The target is an RrF2 family transcriptional regulator from Enterobacteriaceae.

Target sequence: MSMKKASAAVVALHQLLAIQSGEPVALERLKESTNLSLSYLELLFASLRRAGLVVSTRGPGGGYIAPEEITVGDVVSVFVTKGFLLTMPVMTALNGVRIAELPEGFSW

Starting antibody Fv, with VH and VL each numbered sequentially: VH: QVQLQESGPGLVKPSETLSLTCTVSGFSVSLSYWHWVRQAPGKGLEWLGVISKGGYVNYNTPFTSRLTISVDTSKNQFSLKLSSVTAADTAVYYCAREEDYVLDHWGQGTLVTVSS VL: EIVLTQSPDFQSVTPKEKVTITCRASQSVLLLLHWYQQKPDQSPKLLIKHANELASGIPSRFSGSGSGTDFTLTINSLEAEDAATYYCQQSRTYPWTFGQGTKLEIK

Structure prediction before any mutation:
Amino acid sequence: MSMKKASAAVVALHQLLAIQSGEPVALERLKESTNLSLSYLELLFASLRRAGLVVSTRGPGGGYIAPEEITVGDVVSVFVTKGFLLTMPVMTALNGVRIAELPEGFSW
Amino acid sequence: QVQLQESGPGLVKPSETLSLTCTVSGFSVSLSYWHWVRQAPGKGLEWLGVISKGGYVNYNTPFTSRLTISVDTSKNQFSLKLSSVTAADTAVYYCAREEDYVLDHWGQGTLVTVSS
Amino acid sequence: EIVLTQSPDFQSVTPKEKVTITCRASQSVLLLLHWYQQKPDQSPKLLIKHANELASGIPSRFSGSGSGTDFTLTINSLEAEDAATYYCQQSRTYPWTFGQGTKLEIK
């Protein structure tokens, strides 16, 4: 169930990392490139920000910025009970997958 | 207001089991992640382990064979058992709540002395 | 395991001065680096979460900065009540780890 949110967050972060070039990215730009609603993006990024995985900025030119080295494992841990995942070998693999290095058009 | 309080024996004999309980008030124990951290006299903080909402645990490597963390939802408590203790296990033991990957509330701590 | 190394281990400081404490991680912790204050005979208290976010009720003279492997806690104008031991802590990877601590004393 939470894996749908994790998958959507990975897709949105992949696009954010492709766009950002060190500058914050407004969620409206991600709406255009991800086919996700603005309200759903707001939900996902609020969770990511609360978890410390992205930084938000307010005002004109505001948006979100993410560390370039963020992995699929980092994001999955936000949306899936992380204690559950940490006892599984799959988390070791996911922690090794940088989101920025995922192929265009990947699906979960 | 979330409050955590450690309780248990302050003196434990070598080779026996150290057993502590953290009583949580102002928040449901089933809705968060719960940690144990200890501090030997004059030393730094040492993370022991965590129990998740779903009952999954992760223990710091030196403790994997001796440590058990569990939850009692009916009493709104979580607990620590550390078996086969030695003098090296003498420390102040803290329970803590995790919120957003941060330990935002801590108990007062309880000193446990391991001595004959 | 991610090792956090704080600097300095100890500092004796005059009130009103600016204090800088550093924490270096052996590998990236993203923004998942937090700072705690522990006064004698008290439990640790959260100061800064996620590298730079001030915890509720913490005076604005405290600030944090950094990302990845290098982090800094700053106290802009030291007060007498700030005499304490300060710990950094990472929450990216289990086991969670603390720095060795930095003890601040008042001259």

All structures and binding outcomes here are computed predictions, not measurements.

## Variant 1: VL S28A

Predicted binding after VL S28A is sharply reduced. In the starting design, this CDR-L1 serine lies against target loop residue E69 and hydrogen bonds to it. Alanine lacks the hydroxyl, which may explain the loss, but the variant has no reliable pose to confirm it.

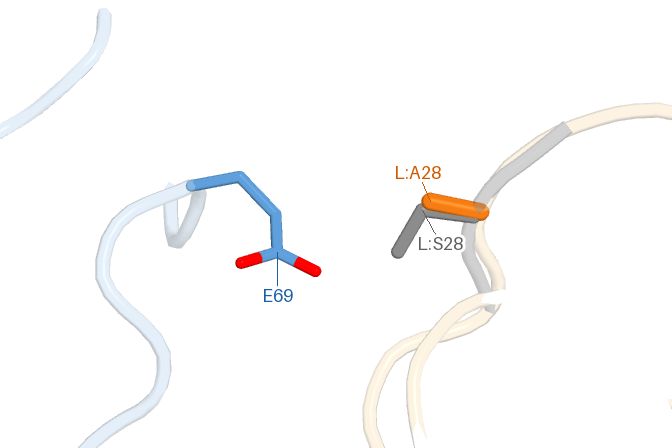
VL S28A laid onto the earlier pose beside target E69, with the old side chain gray, the new one orange and the target blue. The close-ups each come from a single predicted structure, whose polar contacts are dashed; a bond that most other predictions lack is treated as absent in the text.

## Variant 2: VL S28L

The VL S28L mutation greatly reduces predicted affinity. Leucine offers more surface than serine but cannot replace its side-chain hydrogen bond to target E69, and again no dependable pose emerges. Both a small and a larger nonpolar residue fail, suggesting that polarity matters here.

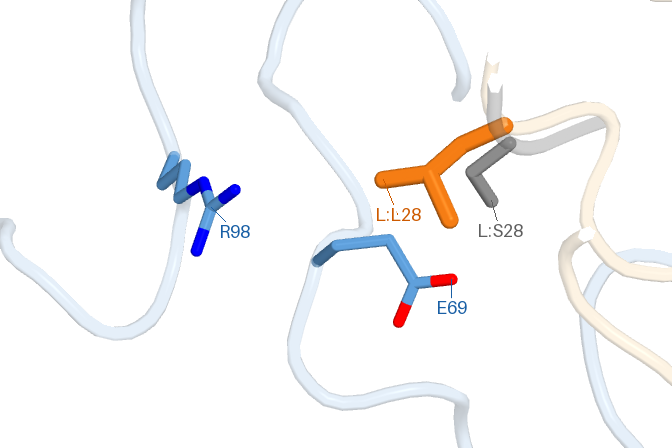
VL S28L laid onto the earlier pose, with target E69 and R98.

## Variant 3: VH D100Y and VL L31F

With VH D100Y and VL L31F, the binder is predicted to be a far weaker hit than the starting design. The CDR-H3 mutation removes a negative charge beside target R50, while the CDR-L1 mutation puts a ring where leucine meets target V55. The variant cannot be placed with confidence, and neither mutation can be blamed alone.

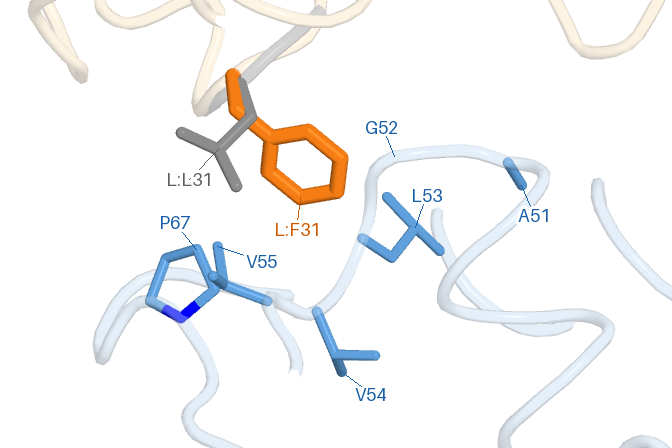
VL L31F laid onto the earlier pose, near target G52, V55 and P67.

## Variant 4: VH Y56W and VL R92G

Pairing VH Y56W with VL R92G is expected to be a major setback. Tryptophan enlarges the CDR-H2 ring that rests on target G83, and glycine removes the CDR-L3 side chain that forms a salt bridge with target D74. Either could be costly, and the pose is too uncertain to say more.

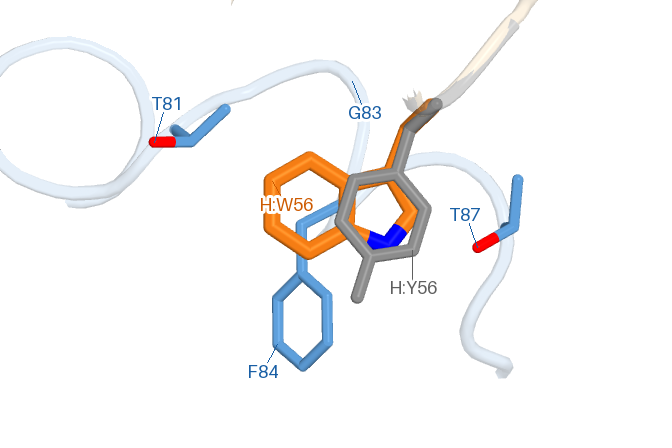
VH Y56W laid onto the earlier pose, with target T81, G83, F84 and T87.

## Variant 5: VH G54A

Grafting VH G54A onto the starting design leaves its modelled grip about the same. This CDR-H2 glycine has no consistent target contact, and the added methyl group only grazes target T81. The mutation is not kept.

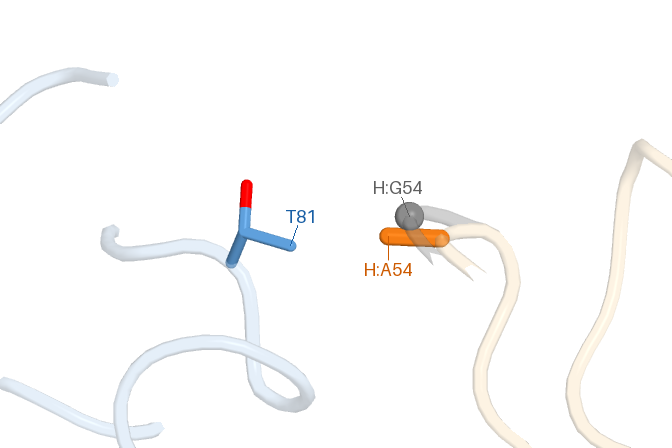
VH G54A beside target T81.

## Variant 6: VH Y56D

Computed binding after VH Y56D is improved. Tyrosine rests on target G83, whereas aspartate sits against neighbouring F84 in the same helix. A short, polar side chain may fit better here, where the target's glycine leaves the backbone accessible. This variant becomes the best design so far.

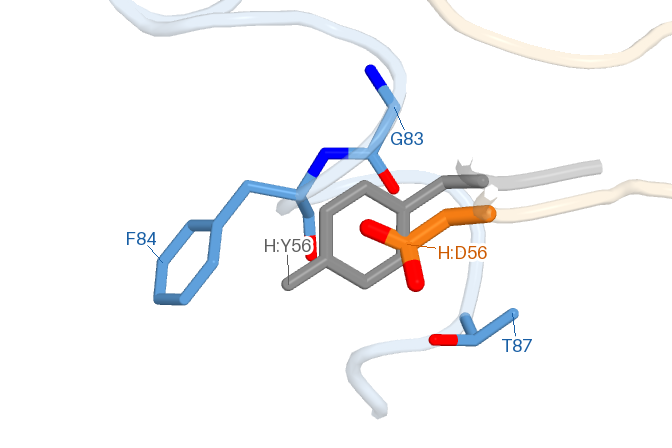
VH Y56D with target G83, F84 and T87.

## Variant 7: VH Y33S

The VH Y33S mutation is roughly neutral for predicted affinity. In the best design so far, this CDR-H1 tyrosine lies along target K82 and hydrogen bonds to its backbone. Serine keeps neither interaction, and VH Y101 also loses contact with that lysine. The contacts do not explain why this costs so little. Tyrosine stays.

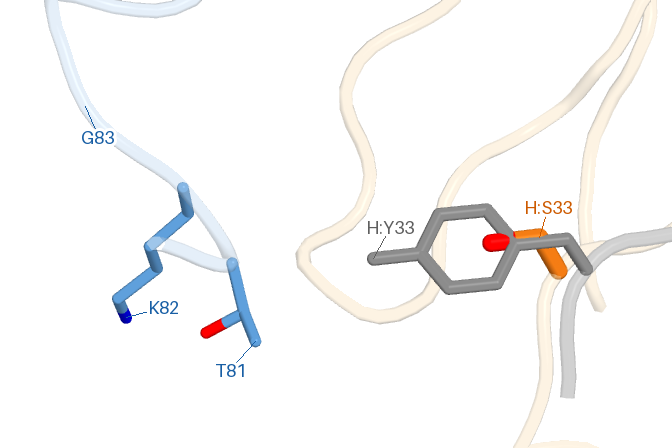
VH Y33S with target T81, K82 and G83.

## Variant 8: VL L31Y and VL T93L

The binder with VL L31Y and VL T93L is a stronger predicted hit than the best design so far. The tyrosine keeps leucine's contact with target strand residue V55 and also reaches target P67, a plausible gain because aromatic rings pack well against proline. Next door, VL L32 picks up target L53.

In CDR-L3, the new leucine brushes target N95, where threonine has no lasting contact. The contributions of the two mutations cannot be separated, and both are carried forward.

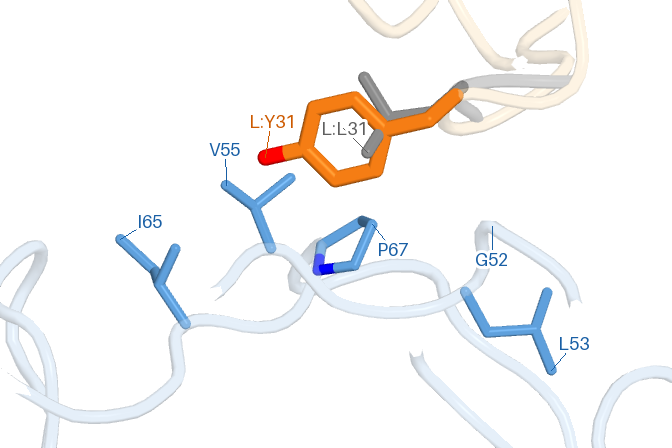
VL L31Y with target G52, L53, V55, I65 and P67.

## Variant 9: VL Y31N and VL L32I

Combining VL Y31N with VL L32I is predicted to be a large setback. Asparagine loses target P67 and only skims G52 and V55. Isoleucine holds target G52 but gives up L53, and VL L30 loses its contact with target D74. Thinner packing across CDR-L1 is the likely cause, though each mutation's share is unknown.

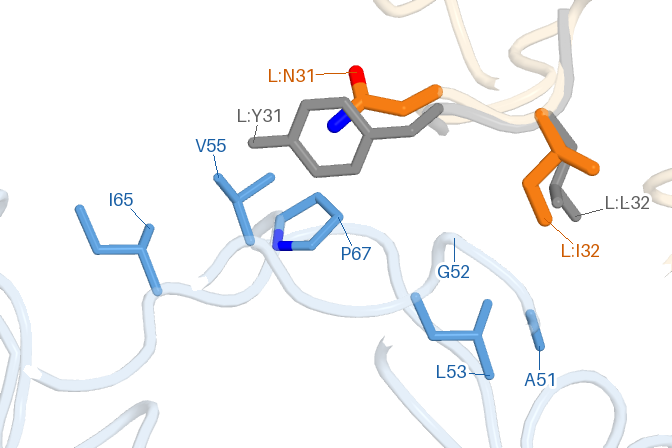
VL Y31N and VL L32I near target G52, L53, V55 and P67.

## Variant 10: VH Y101F

Adding VH Y101F to the best design so far improves its modelled grip. This CDR-H3 tyrosine contacts target A51 and hydrogen bonds to the backbone of target S77 and V78. Phenylalanine gives up those bonds and packs against all three helical residues, while VH E99 gains a salt bridge with target R50.

Without its hydroxyl, the ring may settle more snugly, which would outweigh the lost hydrogen bonds. The mutation is carried forward.

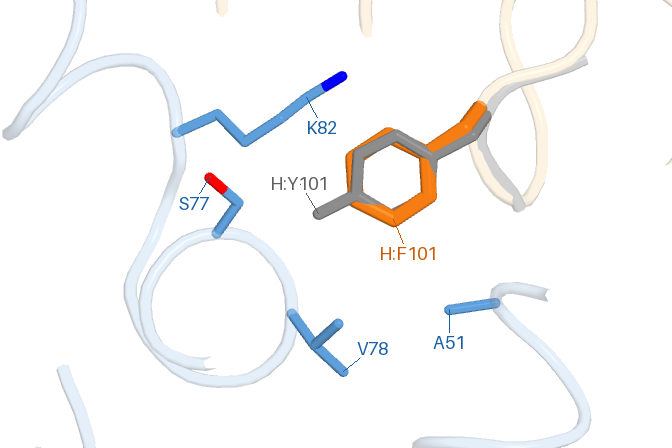
VH Y101F with target A51, S77, V78 and K82.

## Variant 11: VH Y33S

Predicted binding after VH Y33S, now made in the updated design, is essentially unchanged. The packing and backbone hydrogen bond at target K82 disappear again. VH D56 also loses contact with target G83, and VH E99 loses its salt bridge to target R50. These interactions may contribute less than their appearance suggests. The mutation is not kept.

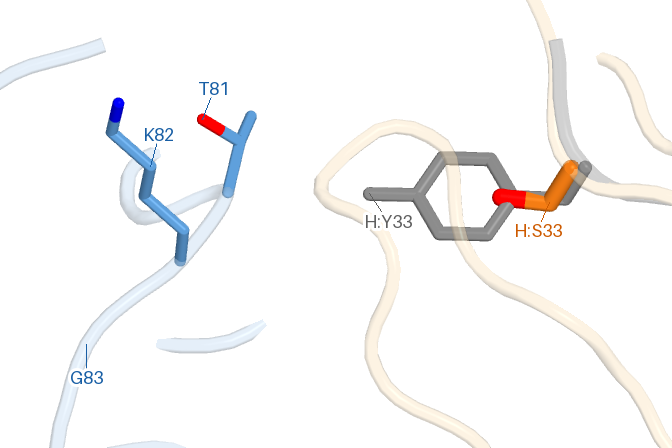
VH Y33S beside target T81, K82 and G83.

## Variant 12: VH N58V and VL S28Y

Together, VH N58V and VL S28Y greatly reduce computed affinity and leave no trustworthy pose. The CDR-H2 asparagine makes only a glancing contact with target L86, whereas the serine hydrogen bonds to target E69. Variants 1 and 2 make loss of the serine the likelier cause, although the valine may contribute.

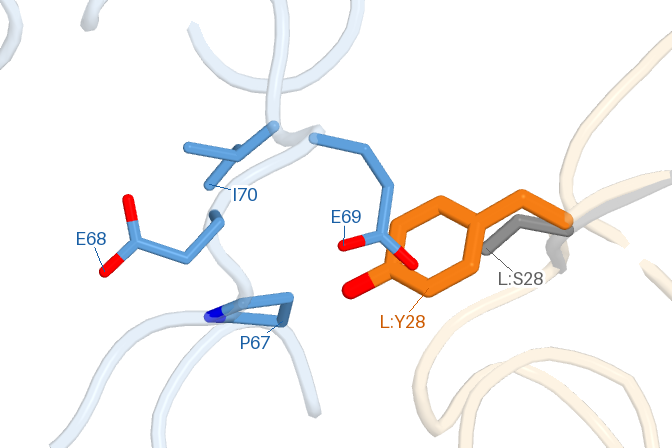
VL S28Y laid onto the earlier pose, with target P67, E68, E69 and I70.

## Variant 13: VH F101S

With VH F101S, the binder is modelled as a far weaker hit than the best design so far. Phenylalanine spans target A51, S77 and V78, but serine hardly reaches even A51. Both tyrosine and serine trail phenylalanine, suggesting that this site rewards the ring's bulk and has no need of a hydroxyl.

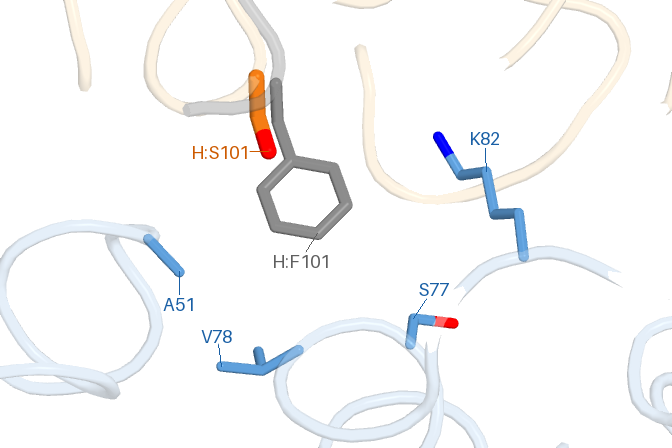
VH F101S with target A51, S77, V78 and K82.

## Variant 14: VH V57L and VL Y94G

VH V57L with VL Y94G is expected to be a wash. In CDR-H2, a faint contact with target T87 gives way to one with L85. In CDR-L3, glycine loses the tyrosine's packing against target L86.

Nearby, VH D56 loses target G83, while VH N58 gains a hydrogen bond to the backbone of target F84. Gains and losses may offset each other, and neither mutation is kept.

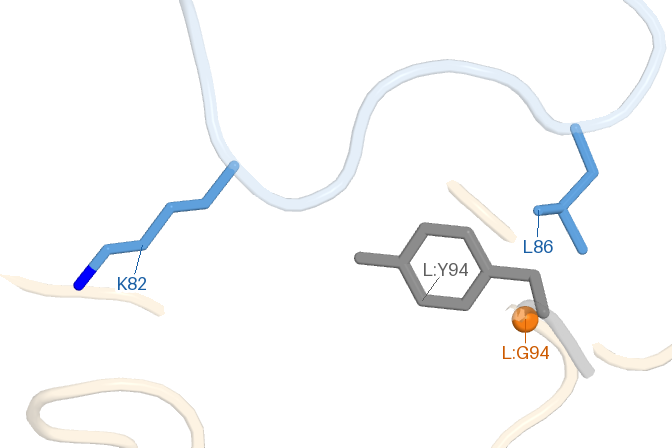
VL Y94G with target K82 and L86.

## Variant 15: VH D56L and VL R92H

Grafting VH D56L and VL R92H onto the best design so far greatly loosens its predicted grip. The aspartate touches target G83 and hydrogen bonds to the backbone of F84, whereas leucine finds no stable contact. The arginine bonds to the backbone of target E69 and pairs with target D74. Histidine, shorter and mostly uncharged, loses both.

The binder adopts a different pose, in which VL H92 makes a backbone hydrogen bond to target R49. Losing polar anchors on both chains may drive the shift, but neither mutation is tested alone.

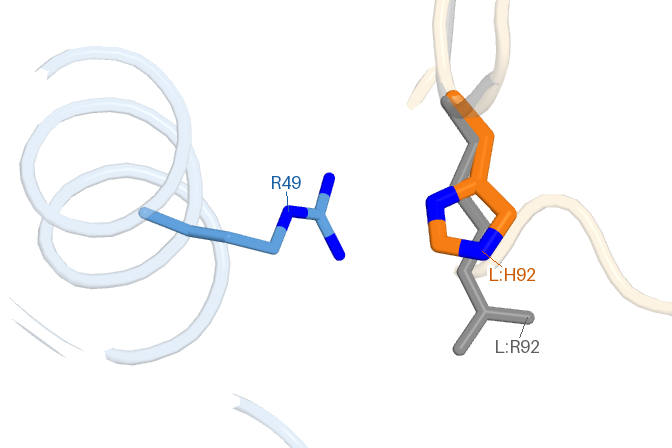
VL R92H near target R49, with the old binder laid onto the new pose.

## The resulting design

The best design overall is variant 10, which carries VH Y56D, VH Y101F, VL L31Y and VL T93L. Its predicted binding is far better than the starting design's, and its interface is modelled with confidence.

Final sequence: VH: QVQLQESGPGLVKPSETLSLTCTVSGFSVSLSYWHWVRQAPGKGLEWLGVISKGGDVNYNTPFTSRLTISVDTSKNQFSLKLSSVTAADTAVYYCAREEDFVLDHWGQGTLVTVSS VL: EIVLTQSPDFQSVTPKEKVTITCRASQSVLYLLHWYQQKPDQSPKLLIKHANELASGIPSRFSGSGSGTDFTLTINSLEAEDAATYYCQQSRLYPWTFGQGTKLEIK

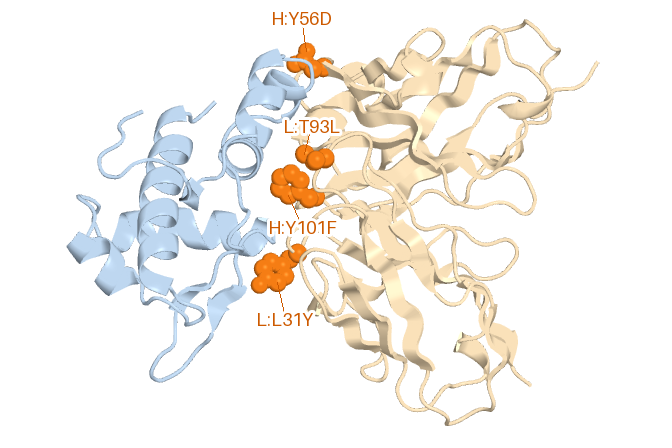
The final complex, with the target pale blue, the binder pale orange and side chains that differ from the start as orange spheres.

## What this target wants from a binder

On VH, the predictions favor a nonpolar aromatic ring at position 101, against target A51, S77 and V78. At VH 56 they prefer aspartate to tyrosine beside the target's G83–F84 backbone. The acidic VH E99 and D100 pair with target R50, although their individual value is not established.

On VL, they favor serine at position 28 for its hydrogen bond to target E69. Evidence from paired mutations also supports tyrosine at VL 31 against target V55 and P67, leucine at VL 32 against target G52 and L53, and arginine at VL 92 facing target D74. VL L93 meets target N95, with no isolated benefit, and VL L30 contacts target P67, E69, I70 and D74 but is never varied.

VH 33, 54 and 57 and VL 94 appear tolerant of the mutations tried. The predictions argue most directly against a nonpolar residue at VL 28 or a small polar one at VH 101, and more tentatively against thinning the CDR-L1 packing or removing the positive charge at VL 92.